# Shaping a minibinder for lumazine synthase

The target is 6,7-dimethyl-8-ribityllumazine synthase from *Picrophilus torridus*.

Target sequence: MIRIGMVVAEFNYDITMMMLERARSYAEFLGVEVHKILRVPGSFDMPLAIKKLLMDNDIDGVVTIGAVIKGETDHHKIIMDNVSRKITDLSLEYNKPVALGISGPGESRLQAEARIDMAKEAVESCVKMIKLLKSN

Starting minibinder: SARERVFRFVERAMRLAEEAREARRRGEVTPEDVLEAVDRLIERYYGLGEEAPEEERRLERER

A model of the two together, with the target as the first chain:
Amino acid sequence: MIRIGMVVAEFNYDITMMMLERARSYAEFLGVEVHKILRVPGSFDMPLAIKKLLMDNDIDGVVTIGAVIKGETDHHKIIMDNVSRKITDLSLEYNKPVALGISGPGESRLQAEARIDMAKEAVESCVKMIKLLKSN
Amino acid sequence: SARERVFRFVERAMRLAEEAREARRRGEVTPEDVLEAVDRLIERYYGLGEEAPEEERRLERER
């Protein structure tokens, strides 16, 4: 049984919680267990939560879920670059996939609403990587 | 307020999604049924509800 963890940012709650529910329903469709879900205030707060989930021997991979809308911070691109780099570092450190399901930066609210499927795509990618790593 | 309505709608949608997953765990619906039910909840929130049609909300935001 493949087991994944999810880290969801509460910032832009009405978008991110819908992204979360789509991701959960898709994991269910794939026959994948969502073992733990951690809710963090914002996307910048994800690395510590990701690390906590990666330390769990019952979790095979982690999916991140968030939305970063233009005009909510002046430095959203730089913040997202740093978060993305740290996500990659953690994935390599723990030998477990960490899939990026964070829409933006620089998106309008309407674009973020149209991109809720990114959470589903992140689940797909995470599961494919878990299968790849286990087959070898 | 509009914020309070959005918050209540989101919490209600999340409860309905969990109920669908529980029904699936009881064998009452298929995984495809859960996926479809969650898709409909999202569509209702983003513009197919009676009070705020999705197309009008999109056009207003883009203009």

Every structure and binding outcome here is predicted by computer, and none has been measured.

## Helix 1 and the target's charged patch

Round 1 tries R21→E + R61→L, which is expected to hurt binding. The binder's R21, on helix 1, forms a salt bridge with target E21 while lying against the like-charged target R24. Binder R61, in a loop, only grazes target E113. The variant has no reliable predicted placement, so we can only infer a cause: glutamate would turn the attraction to target E21 into repulsion. The starting design remains the baseline, the best design so far.

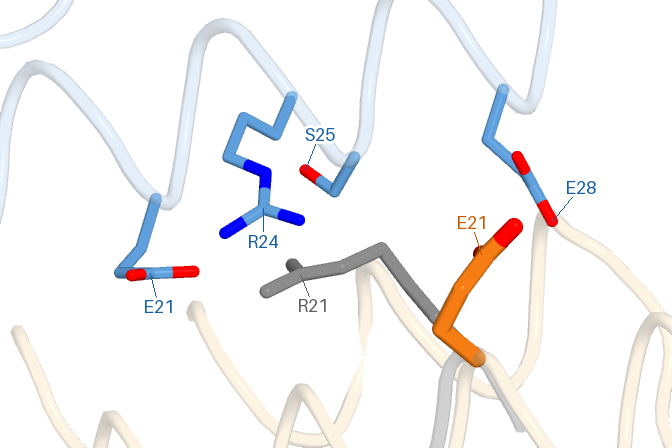
R21→E overlaid on the baseline pose near target E21, R24, S25 and E28, with the old side chain gray, the new one orange and the target's residues blue. The close-ups each come from a single predicted structure, whose polar contacts are dashed; the description keeps to bonds found in a majority of the models.

In round 2, R21→A + R57→Y is also expected to hurt. Alanine would relieve the repulsion from target R24, but it gives up the salt bridge and most of the side chain's reach. The binder's loop residue R57 has only a marginal contact with target E113. With no dependable model of the complex, the two effects can't be separated.

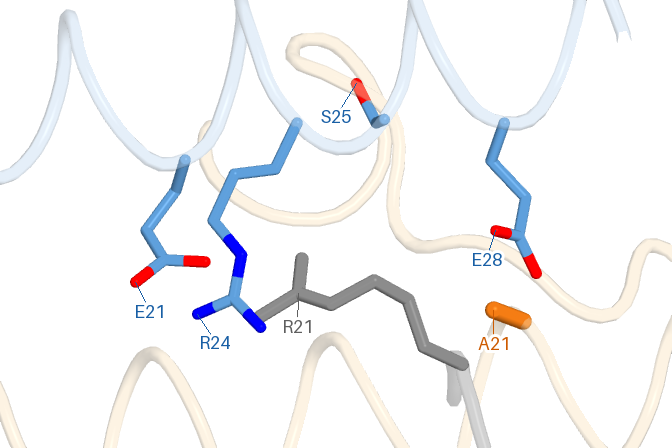
R21→A overlaid on the baseline pose, with target E21, R24, S25 and E28.

## Where the two helices meet the target

Round 3 brings L35→F + I42→M, and the pair is expected to hurt. Both sit on helix 2, where L35 rests against target S25, Y26 and F29, and I42 against target M18, R22 and I116. The replacements are still hydrophobic, so shape may matter: phenylalanine is bulkier than leucine, and methionine more flexible than isoleucine. The variant's placement is too uncertain to confirm this.

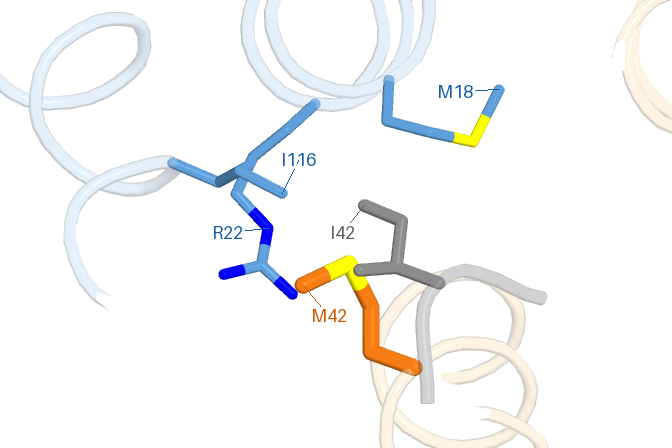
I42→M overlaid on the baseline pose, with target M18, R22 and I116.

R21→H + L35→E, in round 4, is expected to hurt as well. Histidine is short and mostly neutral, an unlikely substitute in the salt bridge to target E21, while glutamate would put a charge beside the target's aromatic Y26 and F29. Either could be costly, and again no clear binding mode emerges.

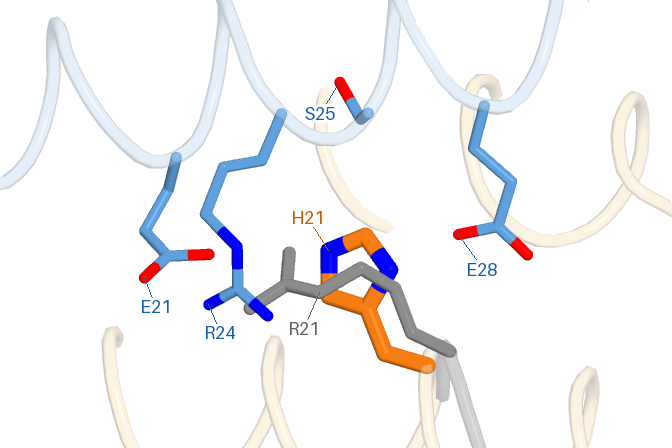
R21→H beside target E21, R24, S25 and E28.

Round 5 tests M14→Q + R21→Y, a combination expected to help. The binder's Y21 hydrogen bonds to both the backbone and side chain of target E21 and lies along target R24, S25 and E28. Its neutral ring plausibly covers this patch without arginine's charge conflict. Binder Q14, also on helix 1, keeps methionine's contacts with target M17 and E21 and adds a hydrogen bond to the latter.

Elsewhere, binder V34 now meets target S25 and E28, while binder E11 loses its hydrogen bond to target Y13. Neither mutation can take sole credit, and both enter the baseline.

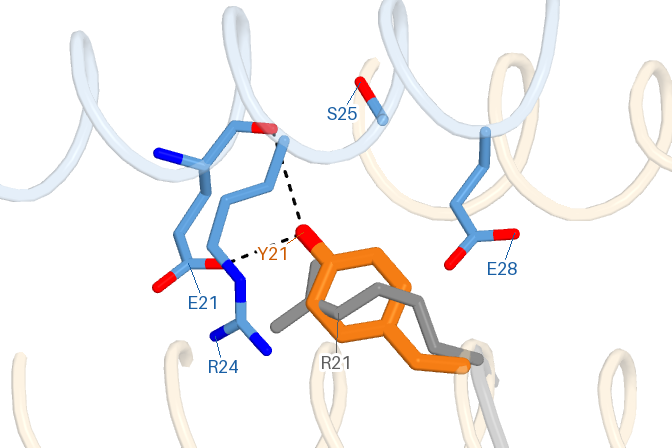
R21→Y beside target E21, R24, S25 and E28.

Y21→Q + E32→I is expected to hurt badly in round 6. Glutamine can hydrogen bond, but it lacks the broad ring that spans target R24, S25 and E28. On helix 2, binder E32 leans on target F29, which might seem a good partner for isoleucine. The prediction can't settle on a pose, so the blame stays unassigned.

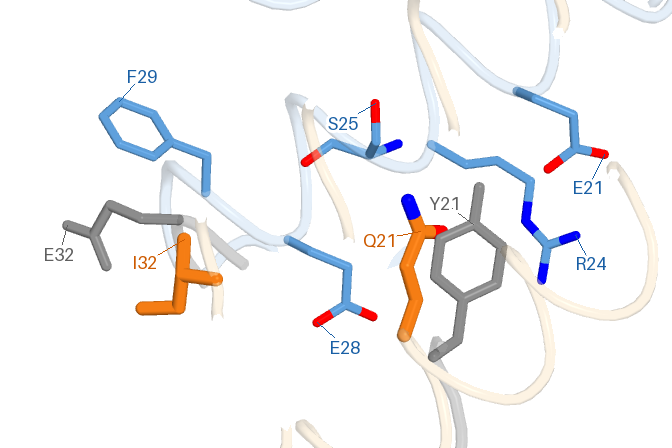
Y21→Q + E32→I overlaid on the baseline pose, with target E21, R24, S25, E28 and F29.

Round 7 makes E32→L + V38→L, which is expected to hurt a great deal. Binder V38 sits against target E21 and S25, where a longer side chain may not fit. Leucine at binder position 32 also removes a charge from the spot next to target F29. No trustworthy complex is available to show which matters more.

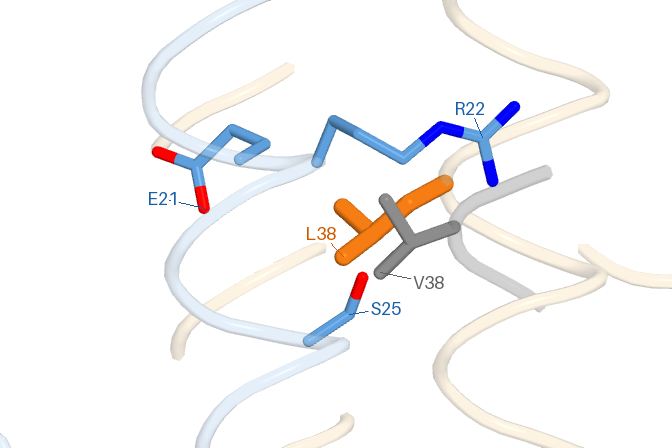
V38→L overlaid on the baseline pose, with target E21, R22 and S25.

In round 8, L35→E + I42→M is expected to hurt severely. It alters the hydrophobic contacts of helix 2 around both target F29 and target I116, and the binder finds no convincing placement. Each mutation has now appeared in two losing pairs, which suggests the original residues suit these spots, though neither is tested alone.

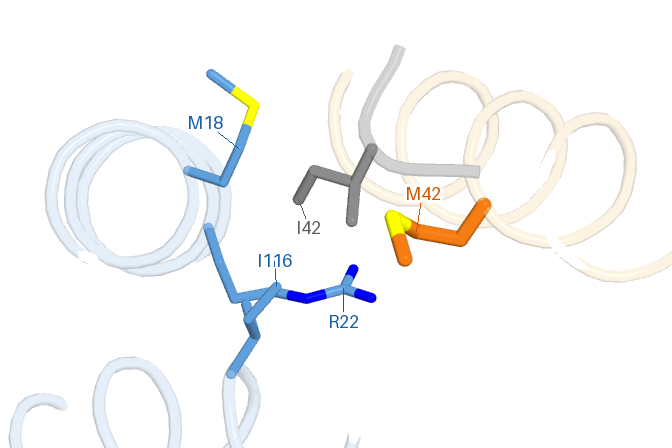
I42→M overlaid on the baseline pose, near target M18, R22 and I116.

## The far end of helix 2 and its neighbors

Round 9 makes the single mutation G49→A, and it is expected to help greatly. The glycine has no consistent contact with the target, and the alanine only brushes target E113, so direct contact hardly explains the gain. Alanine favors helices much more than glycine does, and it may steady this end of helix 2.

Nearby contacts rearrange too. Binder Y45 gains target E113 and I116, binder Y46 leaves target E113, and binder I42 leaves target M18. On helix 1, R3 comes near the target's like-charged R109. A49 joins the baseline.

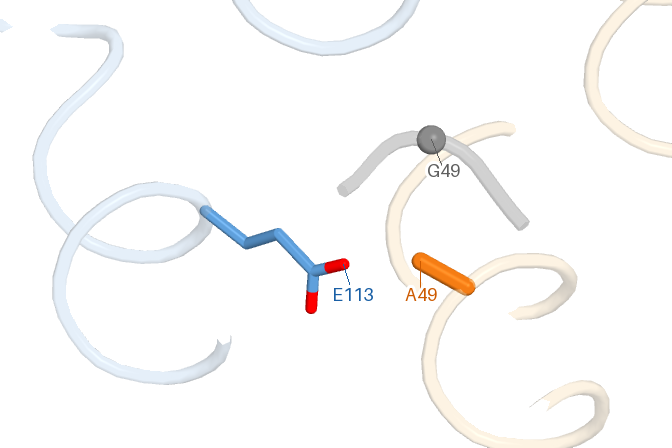
G49→A near target E113, with the previous binder overlaid on the new pose.

Round 10's pair, A13→V + Y45→K, is expected to hurt heavily. Binder Y45 hydrogen bonds to target D14 and nestles against target M18, E113 and I116. Lysine could in principle pair with the acidic residues, but it can't supply the ring's flat surface. On helix 1, valine may crowd target M18 where alanine fits. Both ideas are tentative, since the variant's pose is unresolved.

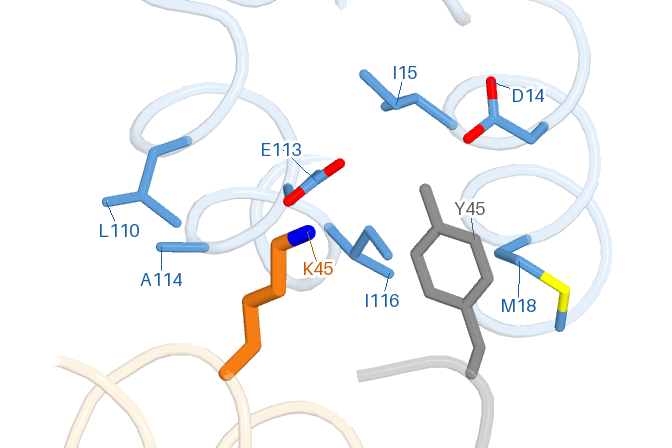
Y45→K overlaid on the baseline pose, with target residues including D14, M18, E113 and I116.

With Q14→M + Y46→K, round 11 is expected to help. Methionine returns to binder position 14, keeping the contacts with target M17 and E21 but dropping the hydrogen bonds that glutamine now makes to target Y13 and E21. Binder Y46 rests on target I116, whereas K46 only skims it and target E113.

Binder E11 regains its hydrogen bond to target Y13, and binder I42 returns to target M18. Meanwhile, binder V34 and Y45 lose target E28 and E113, respectively. The benefit could come from better packing or from a positive charge near target E113. Both mutations are carried forward.

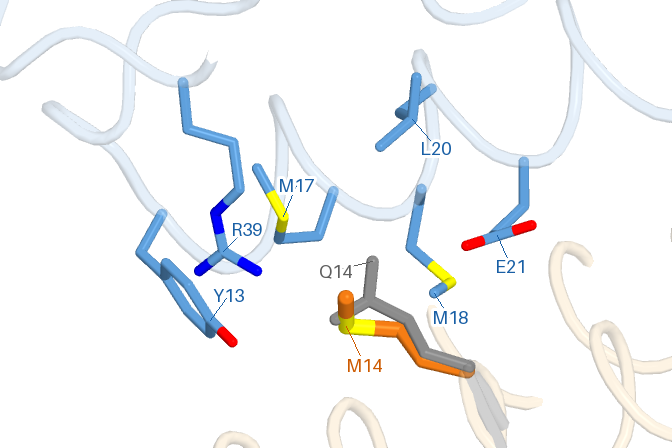
Q14→M among target residues including Y13, M17, M18 and E21.

## Along the length of helix 1

Round 12 introduces E11→I + M14→D, which is expected to hurt sharply. Isoleucine can't make glutamate's hydrogen bond to target Y13 and finds no lasting contact. Aspartate gives up methionine's packing against target M17 and E21, and places a negative charge close to that glutamate. Binder R3 and V6 also lose hold of target D14. Lost contacts and repulsion probably both contribute.

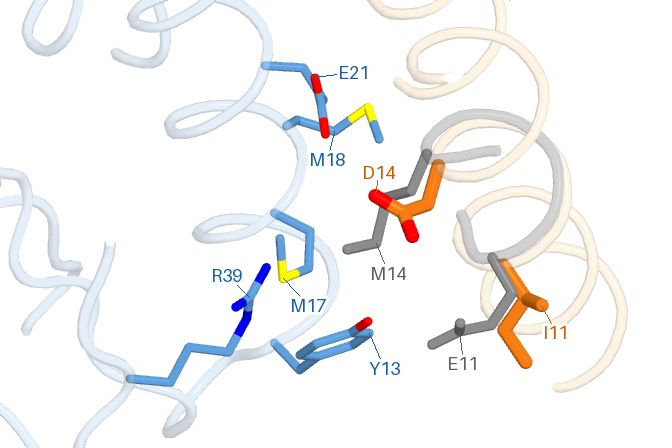
E11→I + M14→D with target Y13, M17, M18, E21 and R39.

In round 13, R24→G + L59→F is expected to hurt a lot. The binder's R24 only just reaches target E28, and glycine loses even that. Binder position 59, in a loop, has no stable target contact as either residue. Yet the pose shifts, and binder E32 and V34 come away from target F29 and S25. The mutated residues' own contacts don't explain this. Glycine may loosen helix 1, or phenylalanine may disturb the fold.

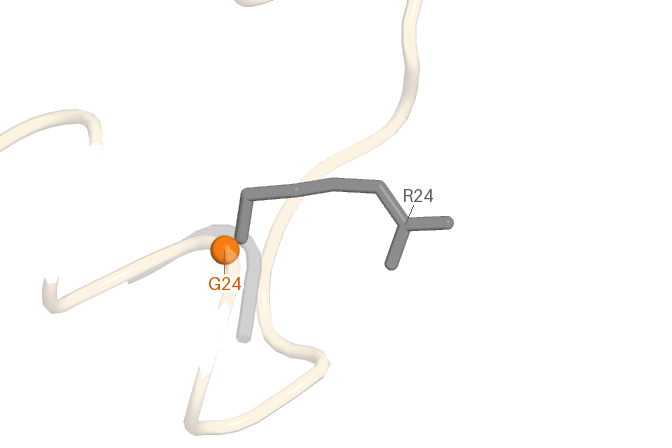
R24→G with the previous binder overlaid on the new pose and no target residue near enough to draw.

A13→E, alone in round 14, is expected to hurt greatly. The binder's alanine tucks against target M18, a contact the glutamate fails to keep. Binder L41 picks up that methionine, but binder A17 loses target E21 and binder Y21 loses target S25. The likely reason is that a larger, charged side chain suits this close, nonpolar spot poorly.

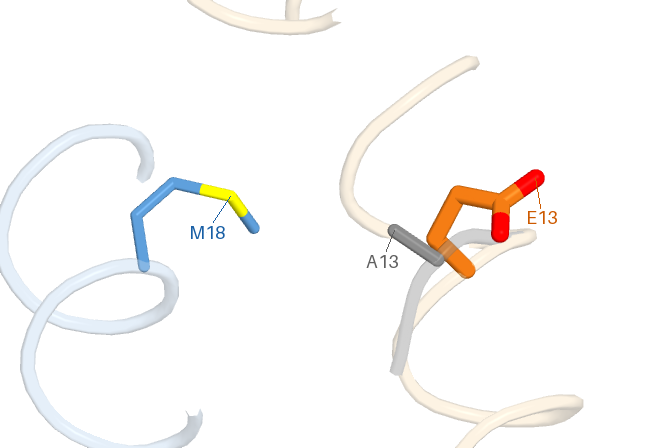
A13→E beside target M18.

Round 15 tries R3→N + E50→Q and is expected to make little difference. Binder R3 has a salt bridge to target D14 but sits near target R109. Asparagine loses both the attraction and the repulsion, and the binder's R57 takes up the same two relationships, which may compensate. On helix 2, position 50 stays at the fringe of target L110 and E113. The baseline is unchanged.

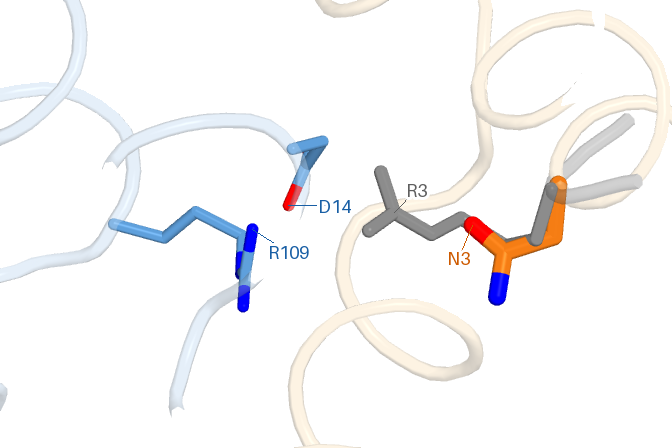
R3→N with target D14 and R109.

R24→A, in round 16, is expected neither to help nor to hurt. The alanine settles against target E28, which the arginine scarcely reaches, and binder V34 trades target S25 for E28. The long, charged side chain thus seems dispensable, which points to glycine's flexibility or L59→F as the trouble in round 13. The mutation is not kept.

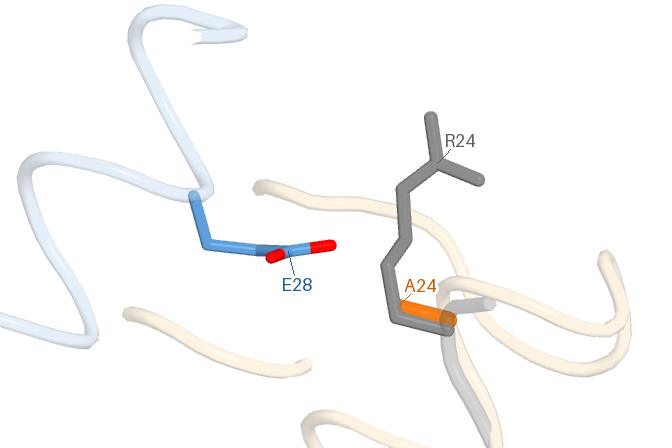
R24→A beside target E28.

## What this target wants from a binder

The best design is the baseline from round 11, which carries R21→Y + Y46→K + G49→A, with position 14 back at its original methionine. Its interface is modelled with confidence, and it is predicted to bind far better than the starting design.

Final sequence: SARERVFRFVERAMRLAEEAYEARRRGEVTPEDVLEAVDRLIERYKGLAEEAPEEERRLERER

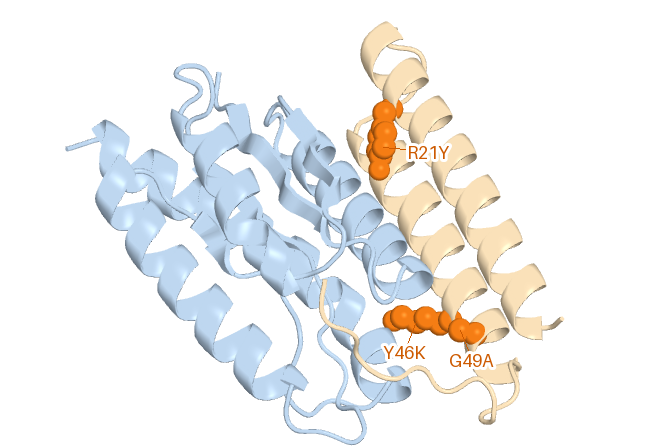
The whole final complex, with the target pale blue, the binder pale orange and the side chains that differ from the start as orange spheres.

The predictions favor a largely hydrophobic face on two helices, with a tyrosine toward each end that both packs and hydrogen bonds to an acidic residue. Binder Y21 bonds to target E21 and covers target R24, S25 and E28. Binder Y45 bonds to target D14 and lies against target I15, M18 and I116.

On helix 1, they favor a hydrogen-bonding glutamate at position 11 for target Y13, a small alanine at 13 for target M18, and an uncharged side chain such as methionine at 14 for target M17 and E21. On helix 2, they favor keeping E32, L35, V38 and I42, which run from target F29 to target M18 and I116, although those positions are only ever changed in pairs. The binder's edges appear more tolerant, accepting asparagine at 3, alanine at 24, lysine at 46 and glutamine at 50.

The predictions disfavor variants with acidic residues at binder positions 13, 14, 21 or 35, and those that swap the hydrophobic residues at 35, 38 and 42 for longer ones. They also favor alanine over glycine at position 49, a large expected gain from a helical residue that hardly meets the target.